User: What is the target, and where does the binder sit on it?

Advisor: It is a WYL domain-containing protein from Bacillaceae, possibly just one domain of it. The binder, a nanobody, sits on a site made mostly of strands.

User: Here are the starting sequences.

Target: MPFLFDASQNDGVILEIIYEAKGGVLSQRRIRIKSYNDKHFIAFCLERKQTRMFRIDRLLSIAPIKHAK

Nanobody: QVQLVESGGGLVQAGGSLRLSCAASGRTFSTVIMGWFRQAPGKEREIVGAIDVGSGKAYYADSVRGRVTISRDYAQNTVYLQMNSLKPEDTAVYYCAAAELLSSGGGGRLVRFDYWGQGTQVTVSS

Predicted starting complex, target first:
Amino acid sequence: MPFLFDASQNDGVILEIIYEAKGGVLSQRRIRIKSYNDKHFIAFCLERKQTRMFRIDRLLSIAPIKHAK
Amino acid sequence: QVQLVESGGGLVQAGGSLRLSCAASGRTFSTVIMGWFRQAPGKEREIVGAIDVGSGKAYYADSVRGRVTISRDYAQNTVYLQMNSLKPEDTAVYYCAAAELLSSGGGGRLVRFDYWGQGTQVTVSS
């Protein structure tokens, strides 16, 4: 997993995530990683054009889609 | 090496209900999550919901929460998507997907959806 986070942070790889929010609600987002630690990541959400903090233990699925500008 | 076949799509009136099925075959023993996704014309594919195959716990996207239910028949390797109170906005091709565990890192059930069905069309008329 740190490999994908590093690729996004350093090389601009766009990630598609599926994230479990409170109450078991899923969100699907395309993001670019700004920073992370062992419990959280901070990412820019491409559709919403906003930066948000996410919990790593709430991440259900992660995959690269393609490099974006 | 998992094969997925969706069925149950069709034309339905707004306010109606429809049940989709996803039959899984092949090497299904490593699948930990089954997901339902949809793609409307001109839009990107989006998650509808997912189910943990072992526990039966289901998760839903906010846009469909309260209107859909995902269930499983473990003996038949089949997952269902029950959709109620359908709206024209629900018109899309619906896909079933299967995911295996990526790694134990991060403390959750992190997966990747590697196996996809061909999709079944759902059309909701007003």

Which residues meet?

Advisor: Numbering runs sequentially along each chain, without an antibody scheme. The nanobody's framework and CDR2 cover target Ile18, Glu20, Gly24 to Leu26, and Gln28. Its CDR3 meets target Met1 and Leu59 to Ile62. All structures and binding outcomes here are predictions drawn from modeled interfaces, not measurements. Each variant is compared with the template, the best design so far.

User: What does Tyr59→His do in the nanobody's CDR2?

Advisor: The predicted effect is positive, and this variant becomes the template. Like tyrosine, histidine lies against target Glu20, Gly24 and Leu26, but it also hydrogen-bonds to Glu20. That bond plausibly outweighs the loss of binder Tyr60's backbone bond to target Gly24 and binder Asp62's contact with target Val25.

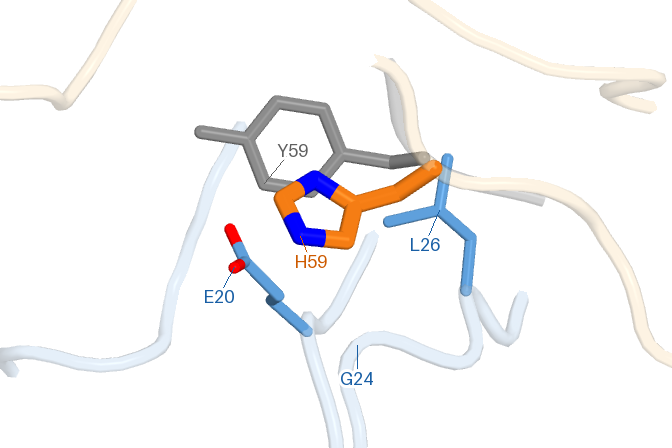
Tyr59→His beside target Glu20, Gly24 and Leu26, with the old side chain gray, the new one orange and target residues blue. In every panel, a dashed line is a polar contact in that particular model; the text goes by what most predictions agree on, which may be fewer bonds.

User: And Leu110→Phe, in CDR3?

Advisor: It is a much poorer predicted binder. Leucine spans target Met1 and Leu59 through Ile62, whereas phenylalanine keeps only Met1 and Leu59. The flat, rigid ring probably fits this patch less well than a branched aliphatic chain.

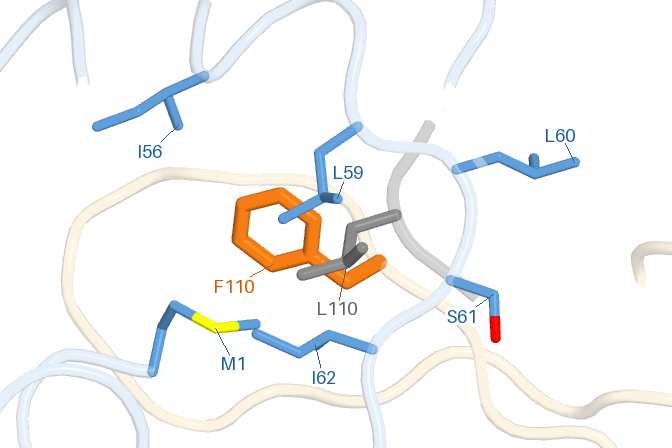
Leu110→Phe with target Met1, Ile56 and Leu59 to Ile62.

User: How about His59→Tyr + Ser103→Arg + Val111→Ile?

Advisor: Together, their predicted effect is strongly negative. In the template, His59 bonds to target Glu20, Val111 pairs backbones with target Leu60, and Ser103 has no stable partner. The variant has no reliable modeled placement, so the loss cannot be traced to any one mutation.

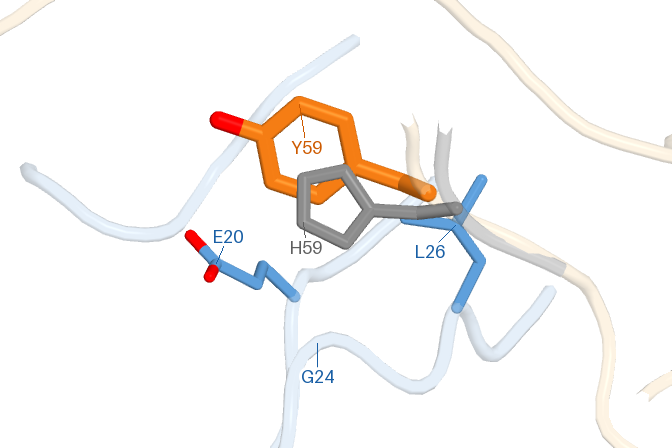
The His59→Tyr mutation of this variant, with target Glu20, Gly24 and Leu26.

User: What happens with Ala50→Trp in CDR2?

Advisor: The predicted effect is large and negative. Alanine only grazes target Leu26 and Leu60, while tryptophan presses against both and reaches Ile18. However, binder His59 loses its hold on target Glu20, and binder Val111 stops nestling against Leu60. The bulky ring seems to displace more useful contacts than it makes.

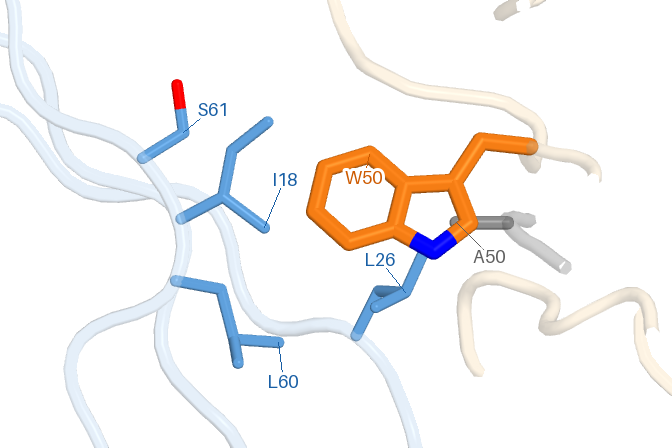
Ala50→Trp among target Ile18, Leu26, Leu60 and Ser61.

User: What about Val111→Ile alone?

Advisor: This gives a far poorer predicted binder. Isoleucine keeps valine's backbone pairing and side-chain contact with target Leu60, and adds contact and a backbone hydrogen bond with Ser61. The contacts do not explain the drop, though there may be little room for a longer side chain.

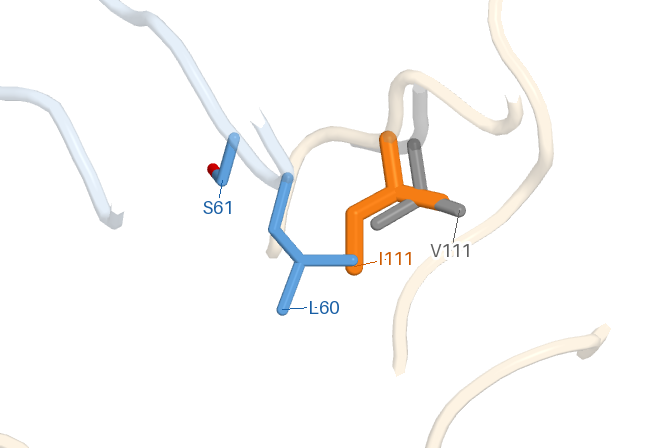
Val111→Ile next to target Leu60 and Ser61.

User: How does Leu110→His fare?

Advisor: Its predicted effect is sharply negative, and the model cannot place the binder with confidence. Leucine lies among target Met1, Leu59, Leu60 and Ile62, a largely hydrophobic patch that probably suits a polar ring badly.

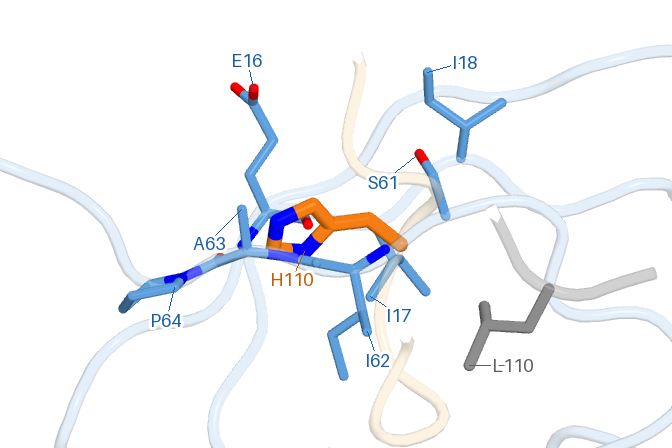
Leu110→His laid onto the template's pose, with target Glu16 to Ile18 and Ser61 to Pro64.

User: And His59→Phe?

Advisor: That makes a poorer predicted binder. Phenylalanine still touches target Glu20 and Leu26, but loses Gly24 and has no polar group to bond with Glu20. This supports the idea that histidine's advantage comes from its hydrogen bond.

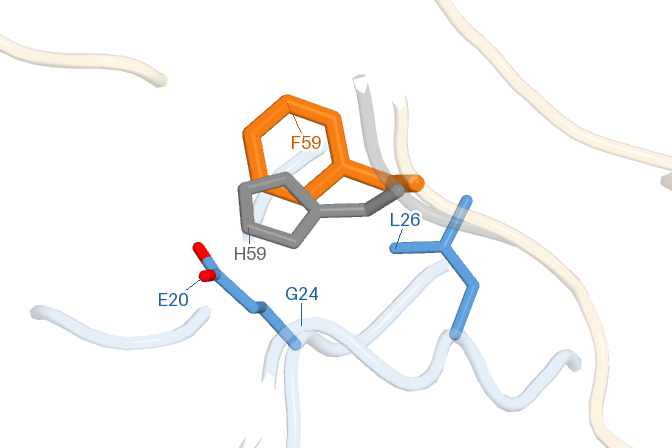
His59→Phe facing target Glu20, Gly24 and Leu26.

User: What comes of Ala58→Thr + His59→Tyr + Val111→Ile?

Advisor: The predicted effect is heavily negative, with no dependable pose to inspect. Ala58 has no lasting target contact in the template. The other mutations replace the residues facing target Glu20 and Leu60, each with one that fares worse in a single comparison, so threonine's own role is unknown.

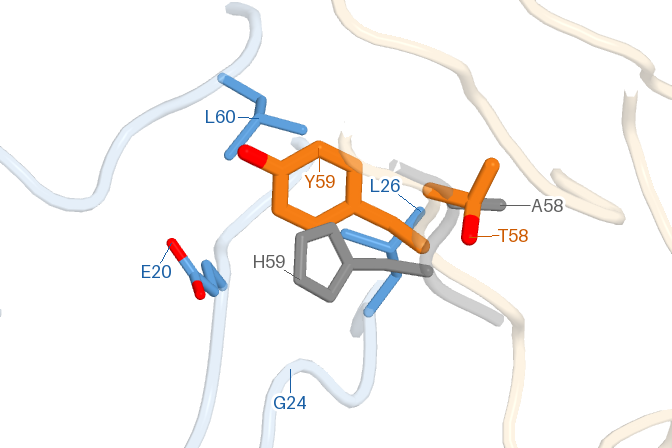
His59→Tyr and Ala58→Thr, with target Glu20, Gly24, Leu26 and Leu60.

User: What does Phe113→Trp do in CDR3?

Advisor: It yields a better predicted binder and is carried forward as the template. Both rings rest against target Ser61, but tryptophan also hydrogen-bonds to it. Its indole NH offers a donor that phenylalanine lacks, which likely accounts for the gain.

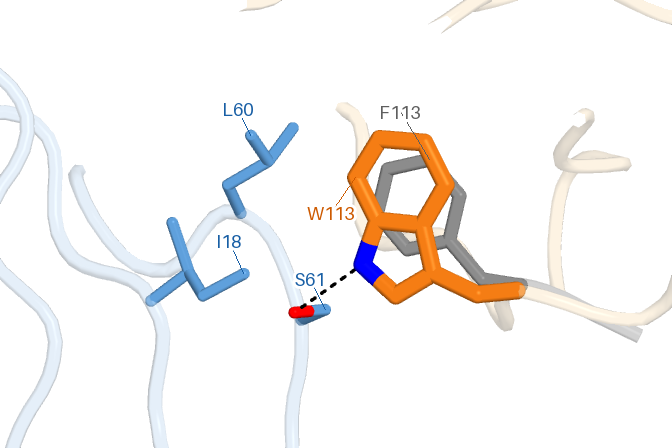
Phe113→Trp near target Ile18, Leu60 and Ser61.

User: How about Phe29→Ser + His59→Gln + Leu110→Ile?

Advisor: The combined predicted effect is positive, so the template takes on all three. Gln59 keeps the hydrogen bond to target Glu20 and the contact with Leu26, and its amide also bonds to the backbone of Gly24. Ile110 retains target Met1, Leu59 and Ser61 but lets go of Ile62. Position 29, in CDR1, has no consistent target contact before or after. The added bond is a plausible contributor, but no mutation can be credited individually.

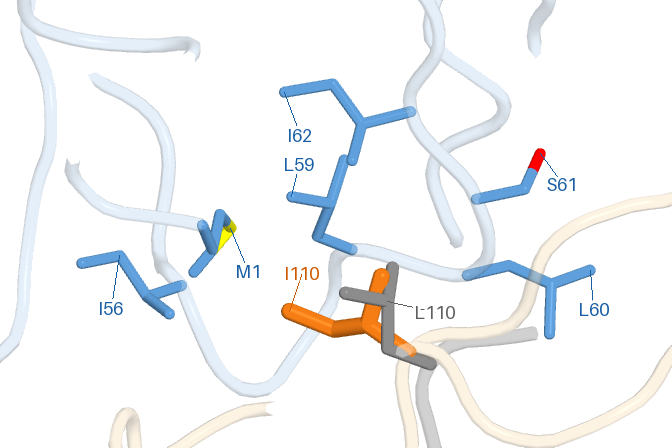
The Leu110→Ile mutation of this variant, with target Met1, Ile56 and Leu59 to Ile62.

User: And Ile110→Leu + Val111→Phe + Trp113→Phe?

Advisor: This variant is a much poorer predicted binder. Leu110 keeps target Leu59 and gains Ile62, but gives up Met1 and Ser61. Phe111 preserves valine's contacts with target Leu60. Phe113 still meets target Ile18 and Ser61, though without the hydrogen bond. The lost contacts and extra bulk at 111 could all contribute.

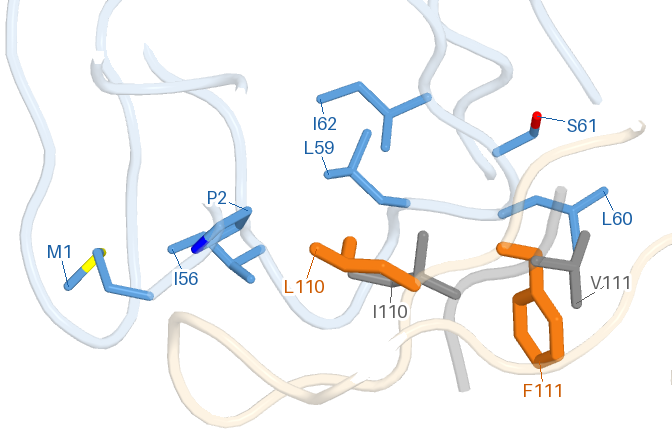
Ile110→Leu and Val111→Phe, with target Met1, Pro2, Ile56 and Leu59 to Ile62.

User: What is the effect of Val111→Glu?

Advisor: The predicted effect is strongly negative. Glutamate abandons target Leu60, backbone pairing included, and bonds to the backbone of Met1 instead. Binder Ile110 loses Met1 and Leu59 to its neighbor Arg109, and binder Trp113 leaves target Ile18. A charge apparently sits poorly beside Leu60, and the loop rearranges.

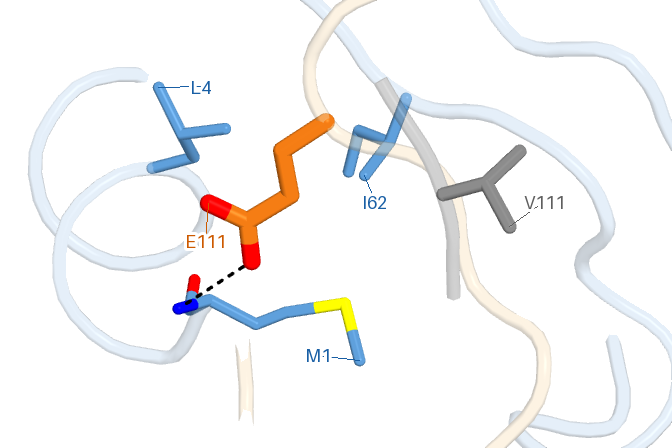
Val111→Glu with the template laid onto the new pose, near target Met1, Leu4 and Ile62.

User: What about Ile110→Phe?

Advisor: It is a poorer predicted binder than the template. The ring keeps target Met1 and Leu59 and reaches Ile56 on the helix, but loses Ser61. As when it replaces leucine, phenylalanine lacks contact with that strand residue, suggesting a mismatch in shape.

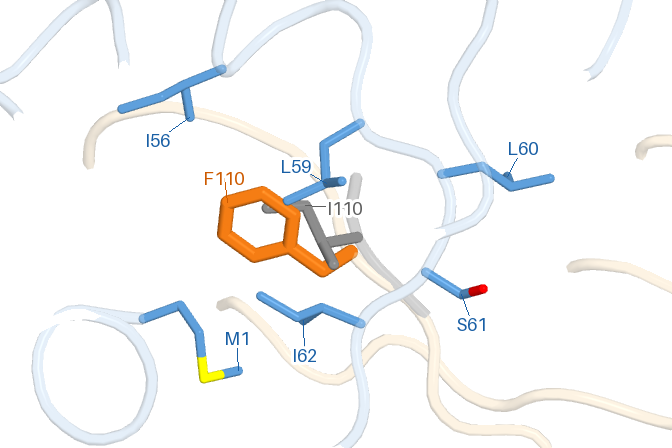
Ile110→Phe against target Met1, Ile56 and Leu59 to Ile62.

User: And Ile110→Val?

Advisor: The predicted effect is about neutral, and the template keeps isoleucine. Valine holds on to target Met1, Leu59 and Ser61 and adds Ile62. Next door, binder Val111 gains a backbone bond with Ile62 but loses its packing against target Leu60. These shifts may cancel, with either branched side chain fitting the patch.

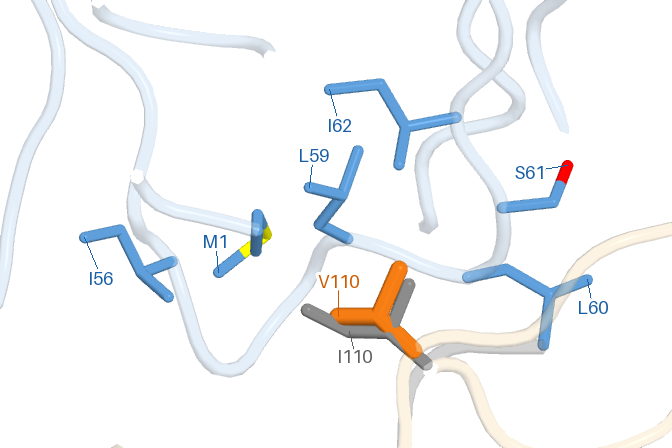
Ile110→Val shown with target Met1, Ile56 and Leu59 to Ile62.

User: How does Val111→Pro turn out?

Advisor: The result is a far poorer predicted binder. Proline still touches target Leu60, but the backbone pairing disappears, as fits a residue with no amide hydrogen to donate. Binder Trp113 also loses target Ile18, and binder Ile47 loses packing with target Gln28, hinting that the disturbance spreads.

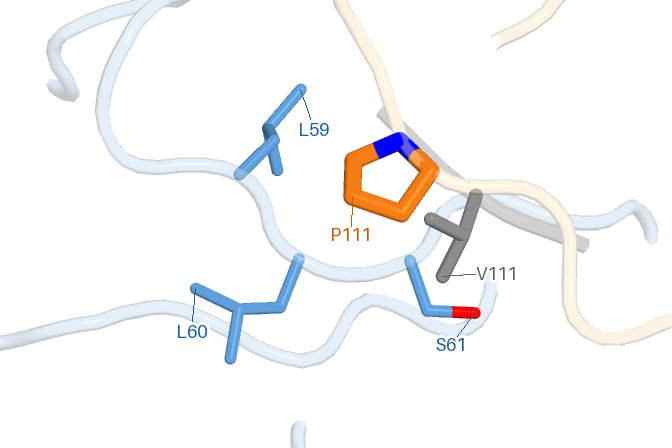
Val111→Pro beside target Leu59, Leu60 and Ser61.

User: What does Ser103→Asp do in CDR3?

Advisor: Predicted binding is essentially unchanged, so serine stays. It only brushes target Met1, while aspartate rests against that residue and hydrogen-bonds to its backbone. A bond to a chain end, which is often mobile and exposed to water, may be worth little.

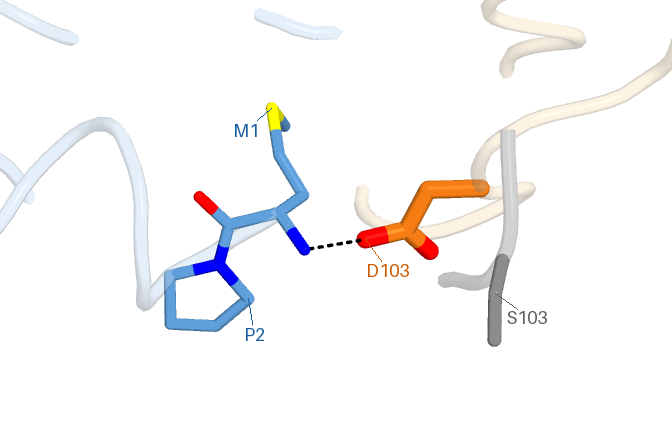
Ser103→Asp with the template laid onto the new pose, near target Met1 and Pro2.

User: How about Val111→Thr?

Advisor: Here the predicted effect is large and negative. Threonine is close to valine in shape, but it bonds to target Leu60's backbone through its hydroxyl, and its own backbone pairs with Ile62 instead. Binder Ile110 loses target Leu59 and Ser61, and binder Trp113 loses target Ile18. The polar group seems to pull the loop out of register.

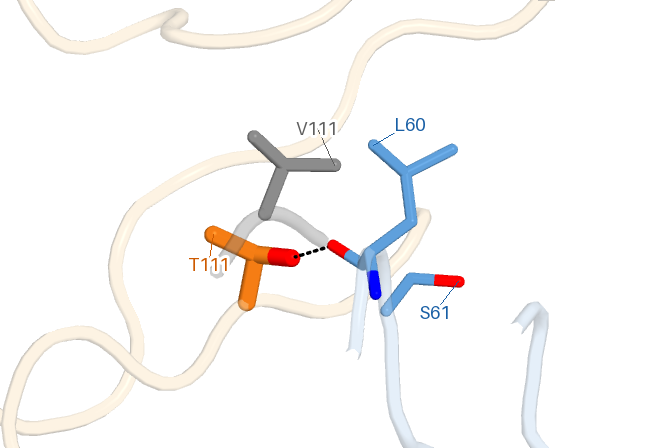
Val111→Thr alongside target Leu60 and Ser61.

User: And Arg109→Thr, in CDR3?

Advisor: The variant is a poorer predicted binder. Both residues only skim target Leu59 and Leu60, so the contacts offer no explanation. An effect on loop shape or overall charge is possible.

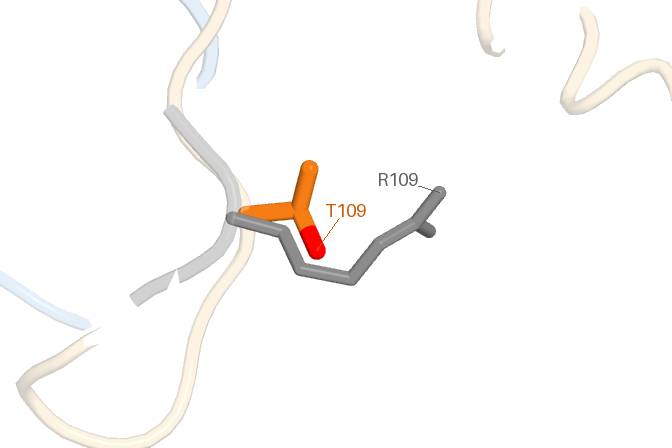
Arg109→Thr, with no target residue close enough to be drawn.

User: What happens with Trp113→Pro?

Advisor: The predicted effect is severely negative, and no trustworthy pose emerges. Proline removes the ring that covers target Ile18 and bonds to Ser61. It also constrains the backbone, so both lost contact and a distorted CDR3 are plausible causes.

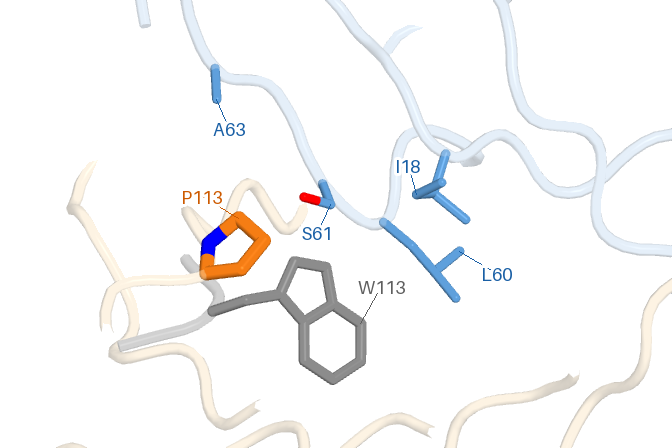
Trp113→Pro with target Ile18, Leu60, Ser61 and Ala63.

User: Which design comes out best overall?

Advisor: The template carrying Phe29→Ser + Tyr59→Gln + Leu110→Ile + Phe113→Trp. It is a far better predicted binder than the starting nanobody, and its interface is modeled with confidence.

Its sequence is: QVQLVESGGGLVQAGGSLRLSCAASGRTSSTVIMGWFRQAPGKEREIVGAIDVGSGKAQYADSVRGRVTISRDYAQNTVYLQMNSLKPEDTAVYYCAAAELLSSGGGGRIVRWDYWGQGTQVTVSS

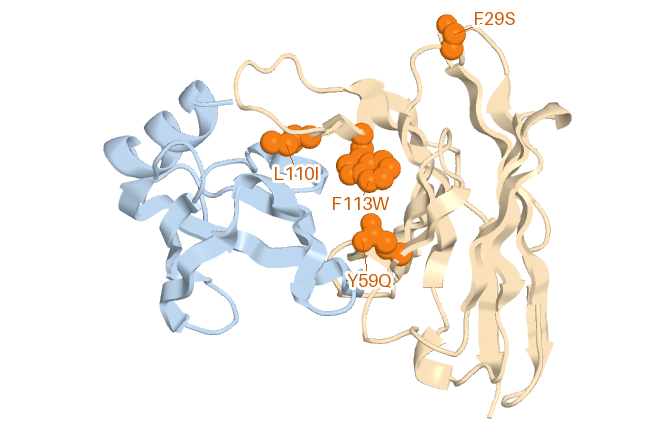
The final complex, with the target pale blue, the binder pale orange and side chains that differ from the start as orange spheres.

User: So what does this target want from a binder?

Advisor: The predictions favor a close fit of CDR3 along target Leu59 to Ser61. Binder position 111 is the least forgiving: valine pairs backbones with Leu60 and lies against it, and every replacement tried fares much worse. Position 110 suits a branched aliphatic residue such as isoleucine or valine. At 113, tryptophan is favored, covering target Ile18 and bonding to Ser61.

In CDR2, position 59 favors a side chain that hydrogen-bonds to target Glu20, such as histidine or glutamine, though glutamine appears only alongside other mutations. Unmutated binder residues complete the modeled interface: Ile33 meets target Leu60, Phe37 and Ile47 meet Ile18, the backbones of Arg45 and Ile47 bond to Gln28, Tyr60 pairs with Leu26, and Arg65 touches Val25.

The predictions argue against tryptophan's bulk at 50, phenylalanine at 59, rings at 110, larger or polar residues at 111, proline at 111 or 113, and threonine in place of Arg109. They favor preserving the contacts with target Glu20, Leu60 and Ser61 over adding new ones at their expense.